The target is a CheW domain protein from Eubacteriales: MSTNQVIVFELGDIRYCVDILKTQEIMRMVEVTPVNEENDKAKGIINLRNELIPIINTAHLLRLSEQAESNETRIIVVESNKKKVGLIVDRVLEVGTYTLEEMEEMKAVASADTSFIRGIIKKKEHLWLMLNLDQIA

The starting nanobody, numbered sequentially along its chain: EVQLVESGGGLVQPGGSLRLSCAASGGTSVLSAIGWFRQAPGKEREFVAAIVIVFGLTAYADSVKGRFTISADNSKNTAYLQMNSLKPEDTAVYYCAKTRRSDWRDWGQGTLVTVSS

Here is the predicted structure of the unmutated complex.
């Protein structure tokens, strides 16, 4: 049973989304401990309720220009394949819904940075790029 | 502030082709999307196609898939809409738009495309 619900967020001038069922929580920025010998793209880790969670600089991962941290900056904690990561995003916009007719999945996402994009949701007034959490987590 | 100017509209017979251009000027450096919309008389404006520049990803309305192709030339700050196999139902004023702060905020004034025998 699919909910077709997503958390819609912003990186720069583009809207992205992640499956709400894979979202654990949305939190404000916290101090991140810089440590990562195994993941060049992680900013560091946080301790969340006795669990160490890698924090990903999402714009950097997608090779986007990074925005300065602001009071709207959020961490979206997601879980995929039993792995939790925190995604830094510029701001969270809404909980959205979509239909399968609106969804266009990416078939040829083998190019380097597009492997993190699962597909495009074509809303009437917006495009939402759905992240491929299995490739990120 | 970005200014968008569409060109390439005109009268064409069914089955014909047109190429629309959307030239951007007024210089903000943004990673964004450029889209094409259209509005037929008596109808709401509808999405036609978009390109997400940084990823080279495209999306199309179902009614134009296979007939229209969006592209961009970033060195000229210009997006193009190649329209093939045109139908009378494609008659509309075509607008280009560019995202700013993740919304379609910058719009051109439109170019008229008429498909008529």
């Amino acid at each position: 049973m699919s909910t077709n619900q997503v958390i819609v967020f912003e990186l720069g001038d583009i809207r992205y989304c992640v499956d709400i069922l894979k979202t654990q929580e949305i939190m404000r920025m916290v101090e991140v401990t810089p440590v990562n010998e195994e993941n060049d793209k992680a900013k560091g880790i946080i301790n969340l309720r006795n669990e160490l969670i890698p924090i990903i600089n999402t714009a950097h991962l997608l090779r986007l220009s990074e925005q300065a941290e602001s009071n709207e900056t959020r961490i979206i904690v997601v879980e995929s394949n039993k792995k939790k990561v925190g995604l830094i995003v510029d701001r969270v916009l809404e909980v959205g819904t979509y239909t399968l007719e609106e969804m266009e999945e990416m078939k040829a996402v083998a190019s380097a940075d597009t492997s993190f994009i699962r597909g495009i949701i074509k809303k009437k007034e917006h495009l939402w790029l759905m992240l491929n959490l299995d490739q990120i987590a | 502030e970005v200014q968008l100017v569409e060109s390439g509209g005109g009268l064409v017979q069914p089955g014909g082709s047109l190429r629309l251009s959307c030239a951007a000027s007024g210089g903000t450096s943004v990673l964004s999307a450029i889209g094409w919309f259209r509005q037929a008389p008596g109808k709401e404006r509808e999405f036609v196609a978009a390109i997400v520049i940084v990823f080279g990803l495209t999306a199309y309305a179902d009614s134009v898939k296979g007939r229209f192709t969006i592209s961009a030339d970033n060195s000229k700050n210009t997006a193009y809409l190649q329209m093939n196999s045109l139908k009378p139902e494609d008659t509309a004023v075509y607008y280009c738009a560019k995202t700013r702060r993740s919304d379609w905020r910058d719009w051109g004034q439109g170019t008229l495309v008429t498909v008529s025998s």

All structures and effects on binding described here were computed, not measured, and may be mistaken.

The first variant, S32->I in CDR1, ranked worse than the starting design, which remained the reference. The serine had only grazed target D13 and I14, whereas the isoleucine packed against I14. That extra contact does not explain the loss, although a small polar residue may be a better neighbour for the acidic D13.

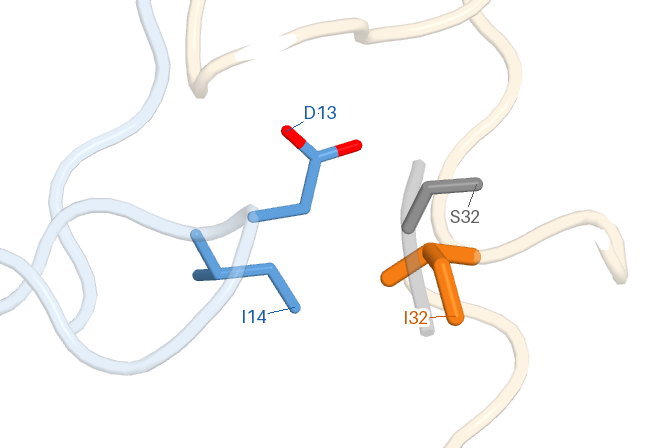
S32->I beside target D13 and I14, with the old side chain in gray, the new one in orange and target residues in blue. Throughout, dashed lines are the polar contacts of just the one model drawn; the description keeps to bonds found in a majority of the models.

W104->F in CDR3 was predicted to be neutral and was not kept. The tryptophan had rested against target E125 and hydrogen-bonded to its backbone. Phenylalanine, which is smaller and has no ring NH to donate, only brushed target E125 and L127. New packing of binder F37 and F47 against target E125 and K122, respectively, may have made up the difference.

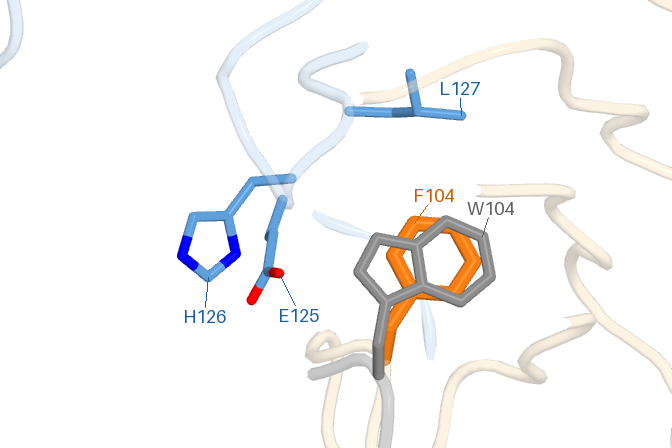
W104->F with target E125, H126 and L127.

A33->V in CDR1 left predicted binding about the same. Valine turned a glancing contact with target I14 into proper packing, while binder D103 lost its hydrogen bond to target H126. The two changes may have cancelled, and the reference kept its alanine.

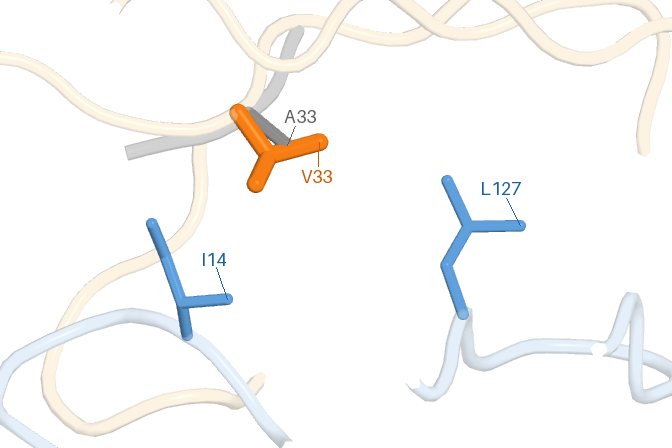
A33->V near target I14 and L127.

With F55->Y in CDR2, the modelled interaction got stronger. The phenylalanine had sat in a hydrophobic patch formed by target Y16, L62, L64 and L129. Tyrosine kept all of this packing except that with L64, and added hydrogen bonds to Y16 and the backbone of L62. Its hydroxyl probably helped by satisfying polar groups at the edge of the patch, though a salt bridge also appeared between binder R101 and target E72. This variant became the reference.

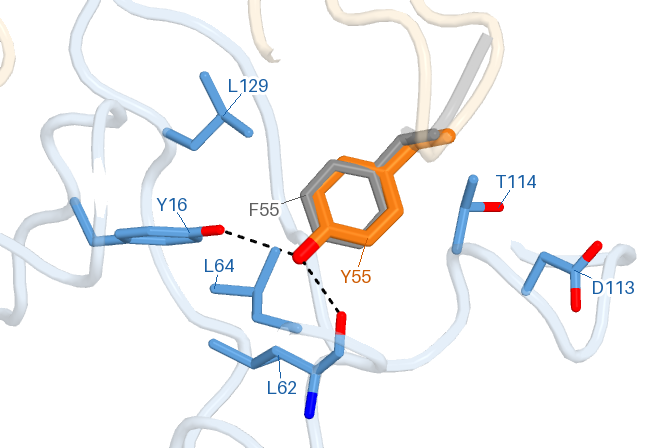
F55->Y among target Y16, L62, L64 and L129.

S102->K in CDR3 was predicted to diminish binding and was dropped. The serine had used both its side chain and its backbone to hydrogen-bond with target E10 and R15. Lysine formed a salt bridge with E10, but gave up the side-chain bond to R15 and brought its positive charge close to target R91. Salt bridges from binder E44 and D62 to target K124 and K122 also disappeared. A short hydroxyl group, able to donate and accept hydrogen bonds, may suit this spot of mixed charge better.

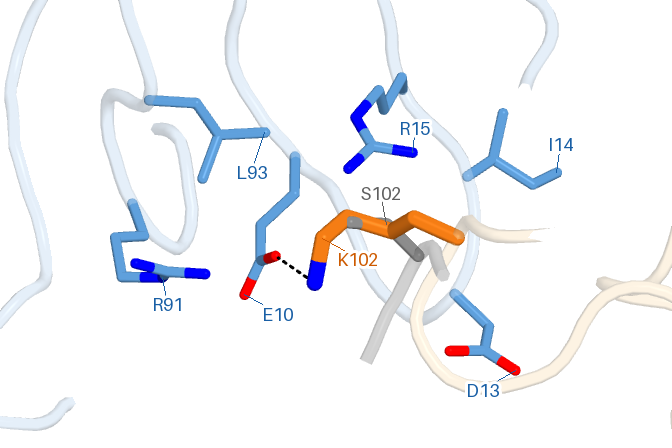
S102->K with target E10, D13, R15 and R91.

Predicted binding was far weaker after Y55->I. The variant could not be placed reliably on the target, so there were no new contacts to inspect. Isoleucine has neither the ring that lay against target L62 and L129 nor the hydroxyl that bonded to Y16 and L62, which suggests that hydrophobicity alone is not enough here.

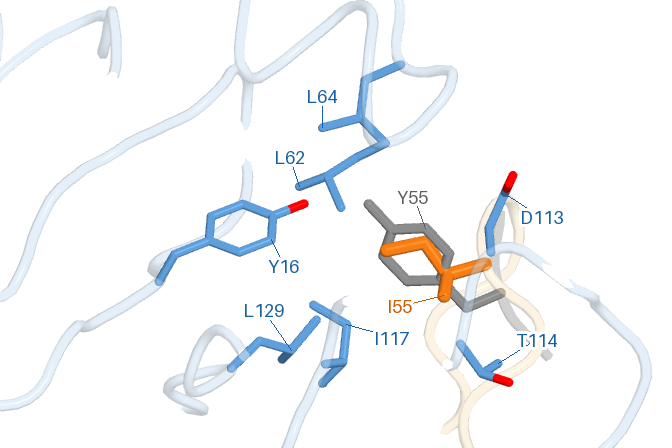
Y55->I with target Y16, L62, L64 and L129.

The paired CDR3 mutations D103->R and W104->F ranked better, and both entered the reference. The aspartate had formed a salt bridge with target R15. Arginine instead paired with target E125 and packed against H126 and R15, despite sharing the latter's charge. Where the tryptophan side chain had bonded to the backbone of target E125, the phenylalanine did so through its own backbone, and it nestled against E125, H126 and L127. Since W104->F had been neutral in the starting design, the gain may have come from the arginine or from the combination, but D103->R was not tested alone.

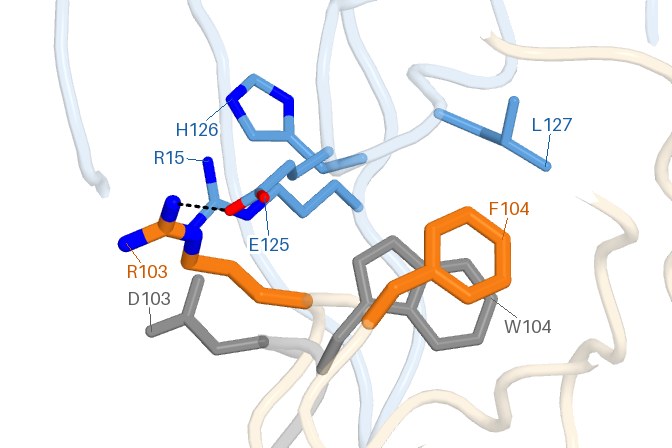
D103->R and W104->F with target R15, E125, H126 and L127.

Together, T99->D and F104->V in CDR3 were predicted to be strongly deleterious. Binder position 99 traded a hydrogen bond to target D13 for a salt bridge with R15 and a hydrogen bond to H126. The valine made no lasting contact, abandoning the phenylalanine's hold on target E125, H126 and L127, and binder S32 and R101 also lost contacts with target D13. Either mutation could have been responsible, and neither was kept.

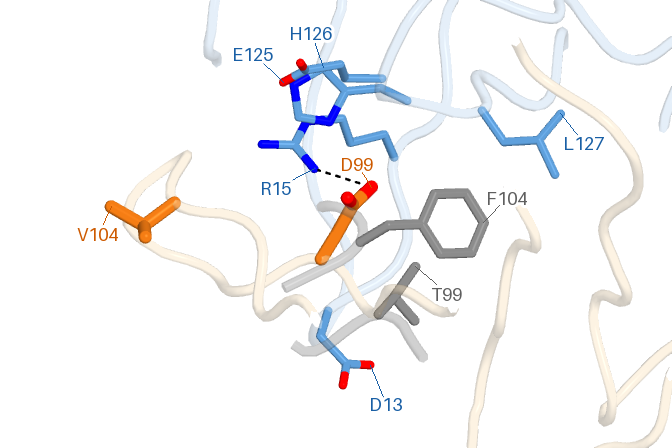
T99->D and F104->V with target D13, R15, E125, H126 and L127.

T28->D in CDR1 made no real difference to the ranking and was not carried forward. Neither residue made steady contact with the target, so this position probably lies outside the interface. A little extra packing by binder V54 and Y55 brought no evident benefit.

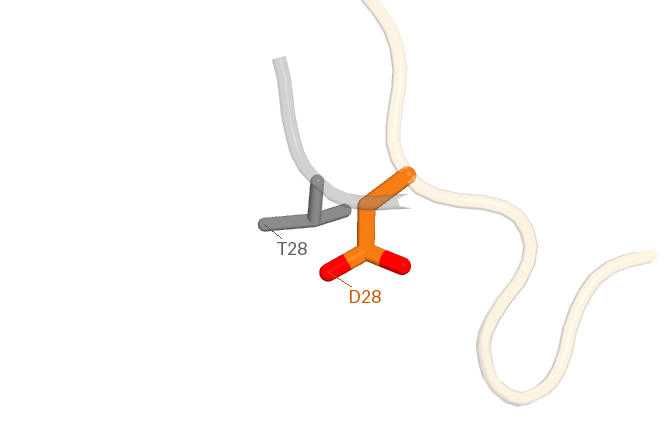
T28->D, with no target residue near enough to draw.

R101->G in CDR3 made the modelled interaction much weaker. The arginine had hydrogen-bonded to target D13 through its backbone, which might make its side chain look dispensable. Yet glycine only skimmed target E10 and D13, and binder S32 and T99 lost their hydrogen bonds to D13 as well. Glycine allows the backbone more freedom, so it may have loosened the loop that organised these contacts.

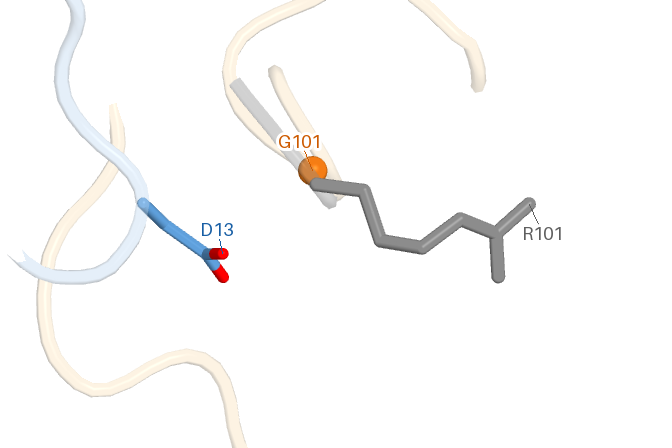
R101->G next to target D13.

A33->I in CDR1 was predicted to boost binding greatly, giving a new reference. The alanine had no stable target contact in the preceding reference, while isoleucine reached target L127, which binder F104 ceased to pack against. The longer side chain plausibly filled a hydrophobic gap. Valine, tried in the starting design, had packed against target I14 without benefit, so reach or the changed surroundings may have mattered. The contacts alone do not account for so large a gain.

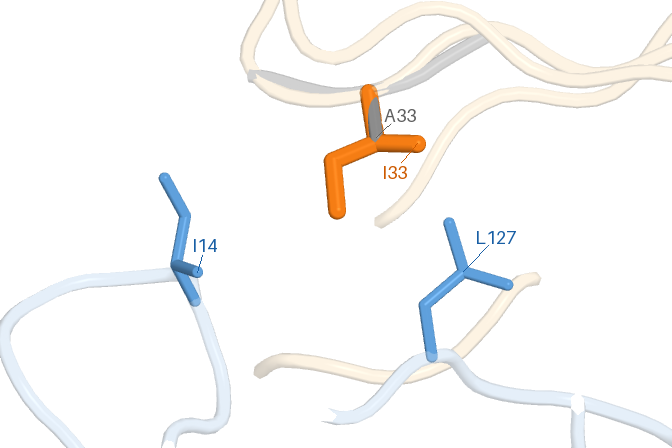
A33->I near target I14 and L127.

The variant combining T58->E in CDR2 with S102->G in CDR3 ranked worse and was set aside. Binder position 58 stayed at the fringe of target E104 and I120 with either side chain. Glycine at 102 retained a backbone hydrogen bond to target D13 but lost the serine's bonds and packing with E10 and R15. That loss is the likelier cause, though the mutations were not separated. New salt bridges from binder R45 and R101 to target E125 and E10 evidently did not compensate.

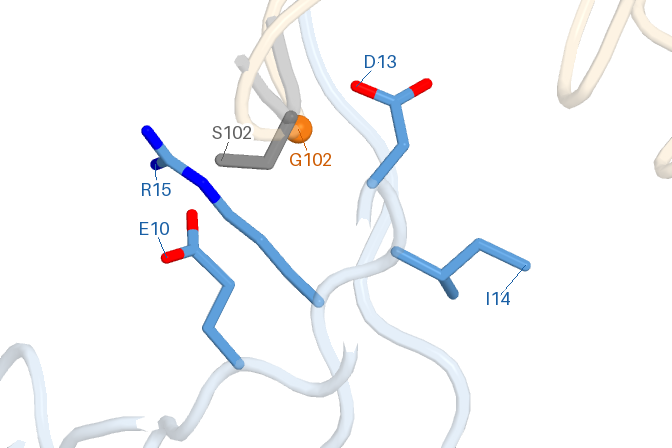
S102->G with target E10, D13, I14 and R15.

Y55->D with A59->V, both in CDR2, left predicted binding far weaker, and no trustworthy model of the complex emerged. Aspartate would put a charge where the tyrosine ring had met target L62 and L129, which is probably costly. Valine might also crowd the place where the alanine had fitted against target I120 and K122, but its share of the loss is unknown.

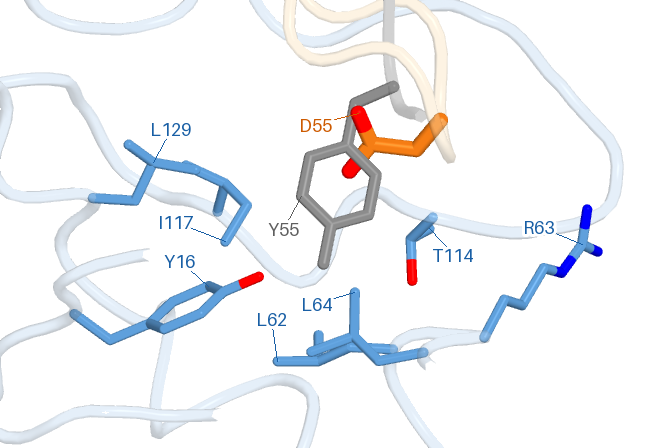
Y55->D with target Y16, L62, L64 and L129.

R103->N ranked far worse than the reference. The arginine had formed a salt bridge with target E125, hydrogen-bonded to H126, and lain against both H126 and R15. The shorter, neutral asparagine managed only a hydrogen bond to R15. Arginine's reach and its pairing with E125 therefore seemed to outweigh any repulsion from R15.

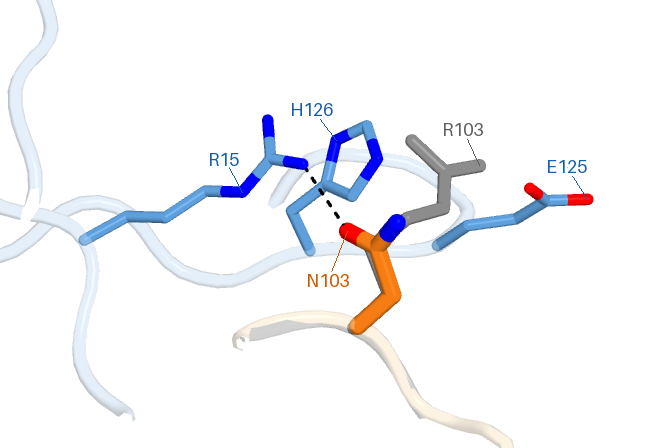
R103->N with target R15, E125 and H126.

F104->K was predicted to diminish binding sharply, and the variant found no dependable position on the target. The phenylalanine had packed against target E125 and H126 and shared a backbone hydrogen bond with E125. Lysine could in principle pair with that glutamate, but the result suggests that a broad aromatic surface matters more here.

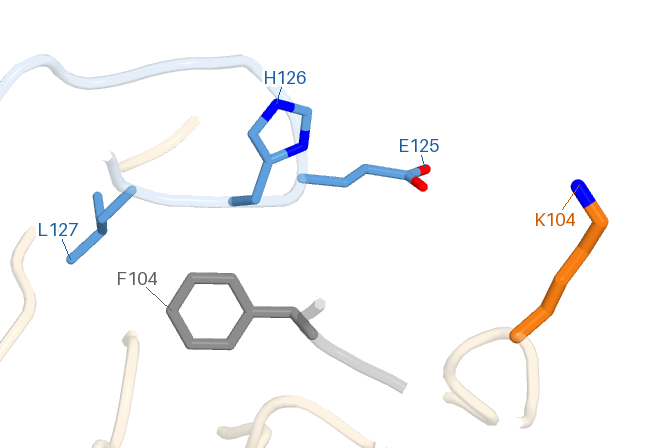
F104->K, laid onto the reference's pose, with target E125, H126 and L127.

With Y55->R and A59->T, the modelled interaction became much weaker. Arginine kept a hydrogen bond to the backbone of target L62 but turned toward D113, S115 and I117, forming a salt bridge with D113. It gave up the tyrosine's bond to target Y16 and its packing against L62 and L129. Threonine preserved the alanine's packing and added a hydrogen bond to target E104, while binder V54 and Y60 lost backbone bonds to target R63 and E104. Vacating the hydrophobic patch is a plausible cause, although the threonine cannot be ruled out.

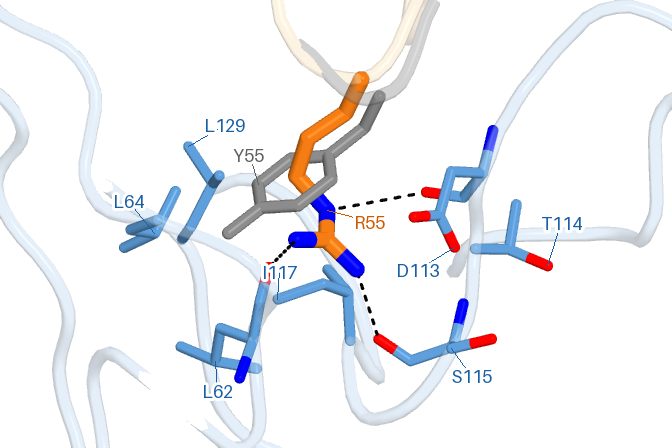
Y55->R with target L62, D113, S115, I117 and L129.

The best design carried A33->I, F55->Y, D103->R and W104->F, and ranked far better than the start, with a confidently predicted interface: EVQLVESGGGLVQPGGSLRLSCAASGGTSVLSIIGWFRQAPGKEREFVAAIVIVYGLTAYADSVKGRFTISADNSKNTAYLQMNSLKPEDTAVYYCAKTRRSRFRDWGQGTLVTVSS

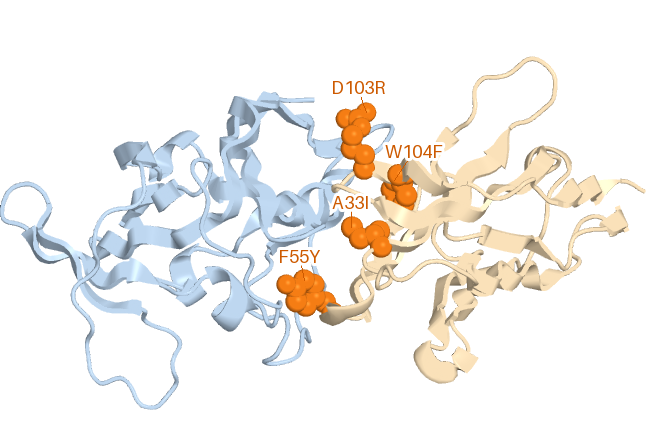
The whole final complex, with the target in pale blue, the binder in pale orange and side chains that differ from the start as orange spheres.

Against this target, the predictions favor an aromatic residue at binder position 55, preferably tyrosine, which covers target L62 and L129 while hydrogen-bonding to Y16 and the L62 backbone. They also favor isoleucine at 33 to reach target L127, arginine at 103 to engage target E125 and H126, and an aromatic ring beside it at 104. Around target E10, D13 and R15, they support keeping the hydrogen-bond network of binder S32, T99, R101 and S102, with small polar side chains at 32 and 102. Alanine at 59 fits against target I120 and K122, though alternatives were tried only alongside mutations at 55.

The changes to avoid, by the same predictions, are removing the ring at 55 or 104, placing glycine at 101 or probably 102, adding bulk at 32 or 102, and shortening 103 to a neutral residue. A new salt bridge was a poor guide by itself, since several variants gained one and still ranked worse while giving up existing packing or hydrogen bonds.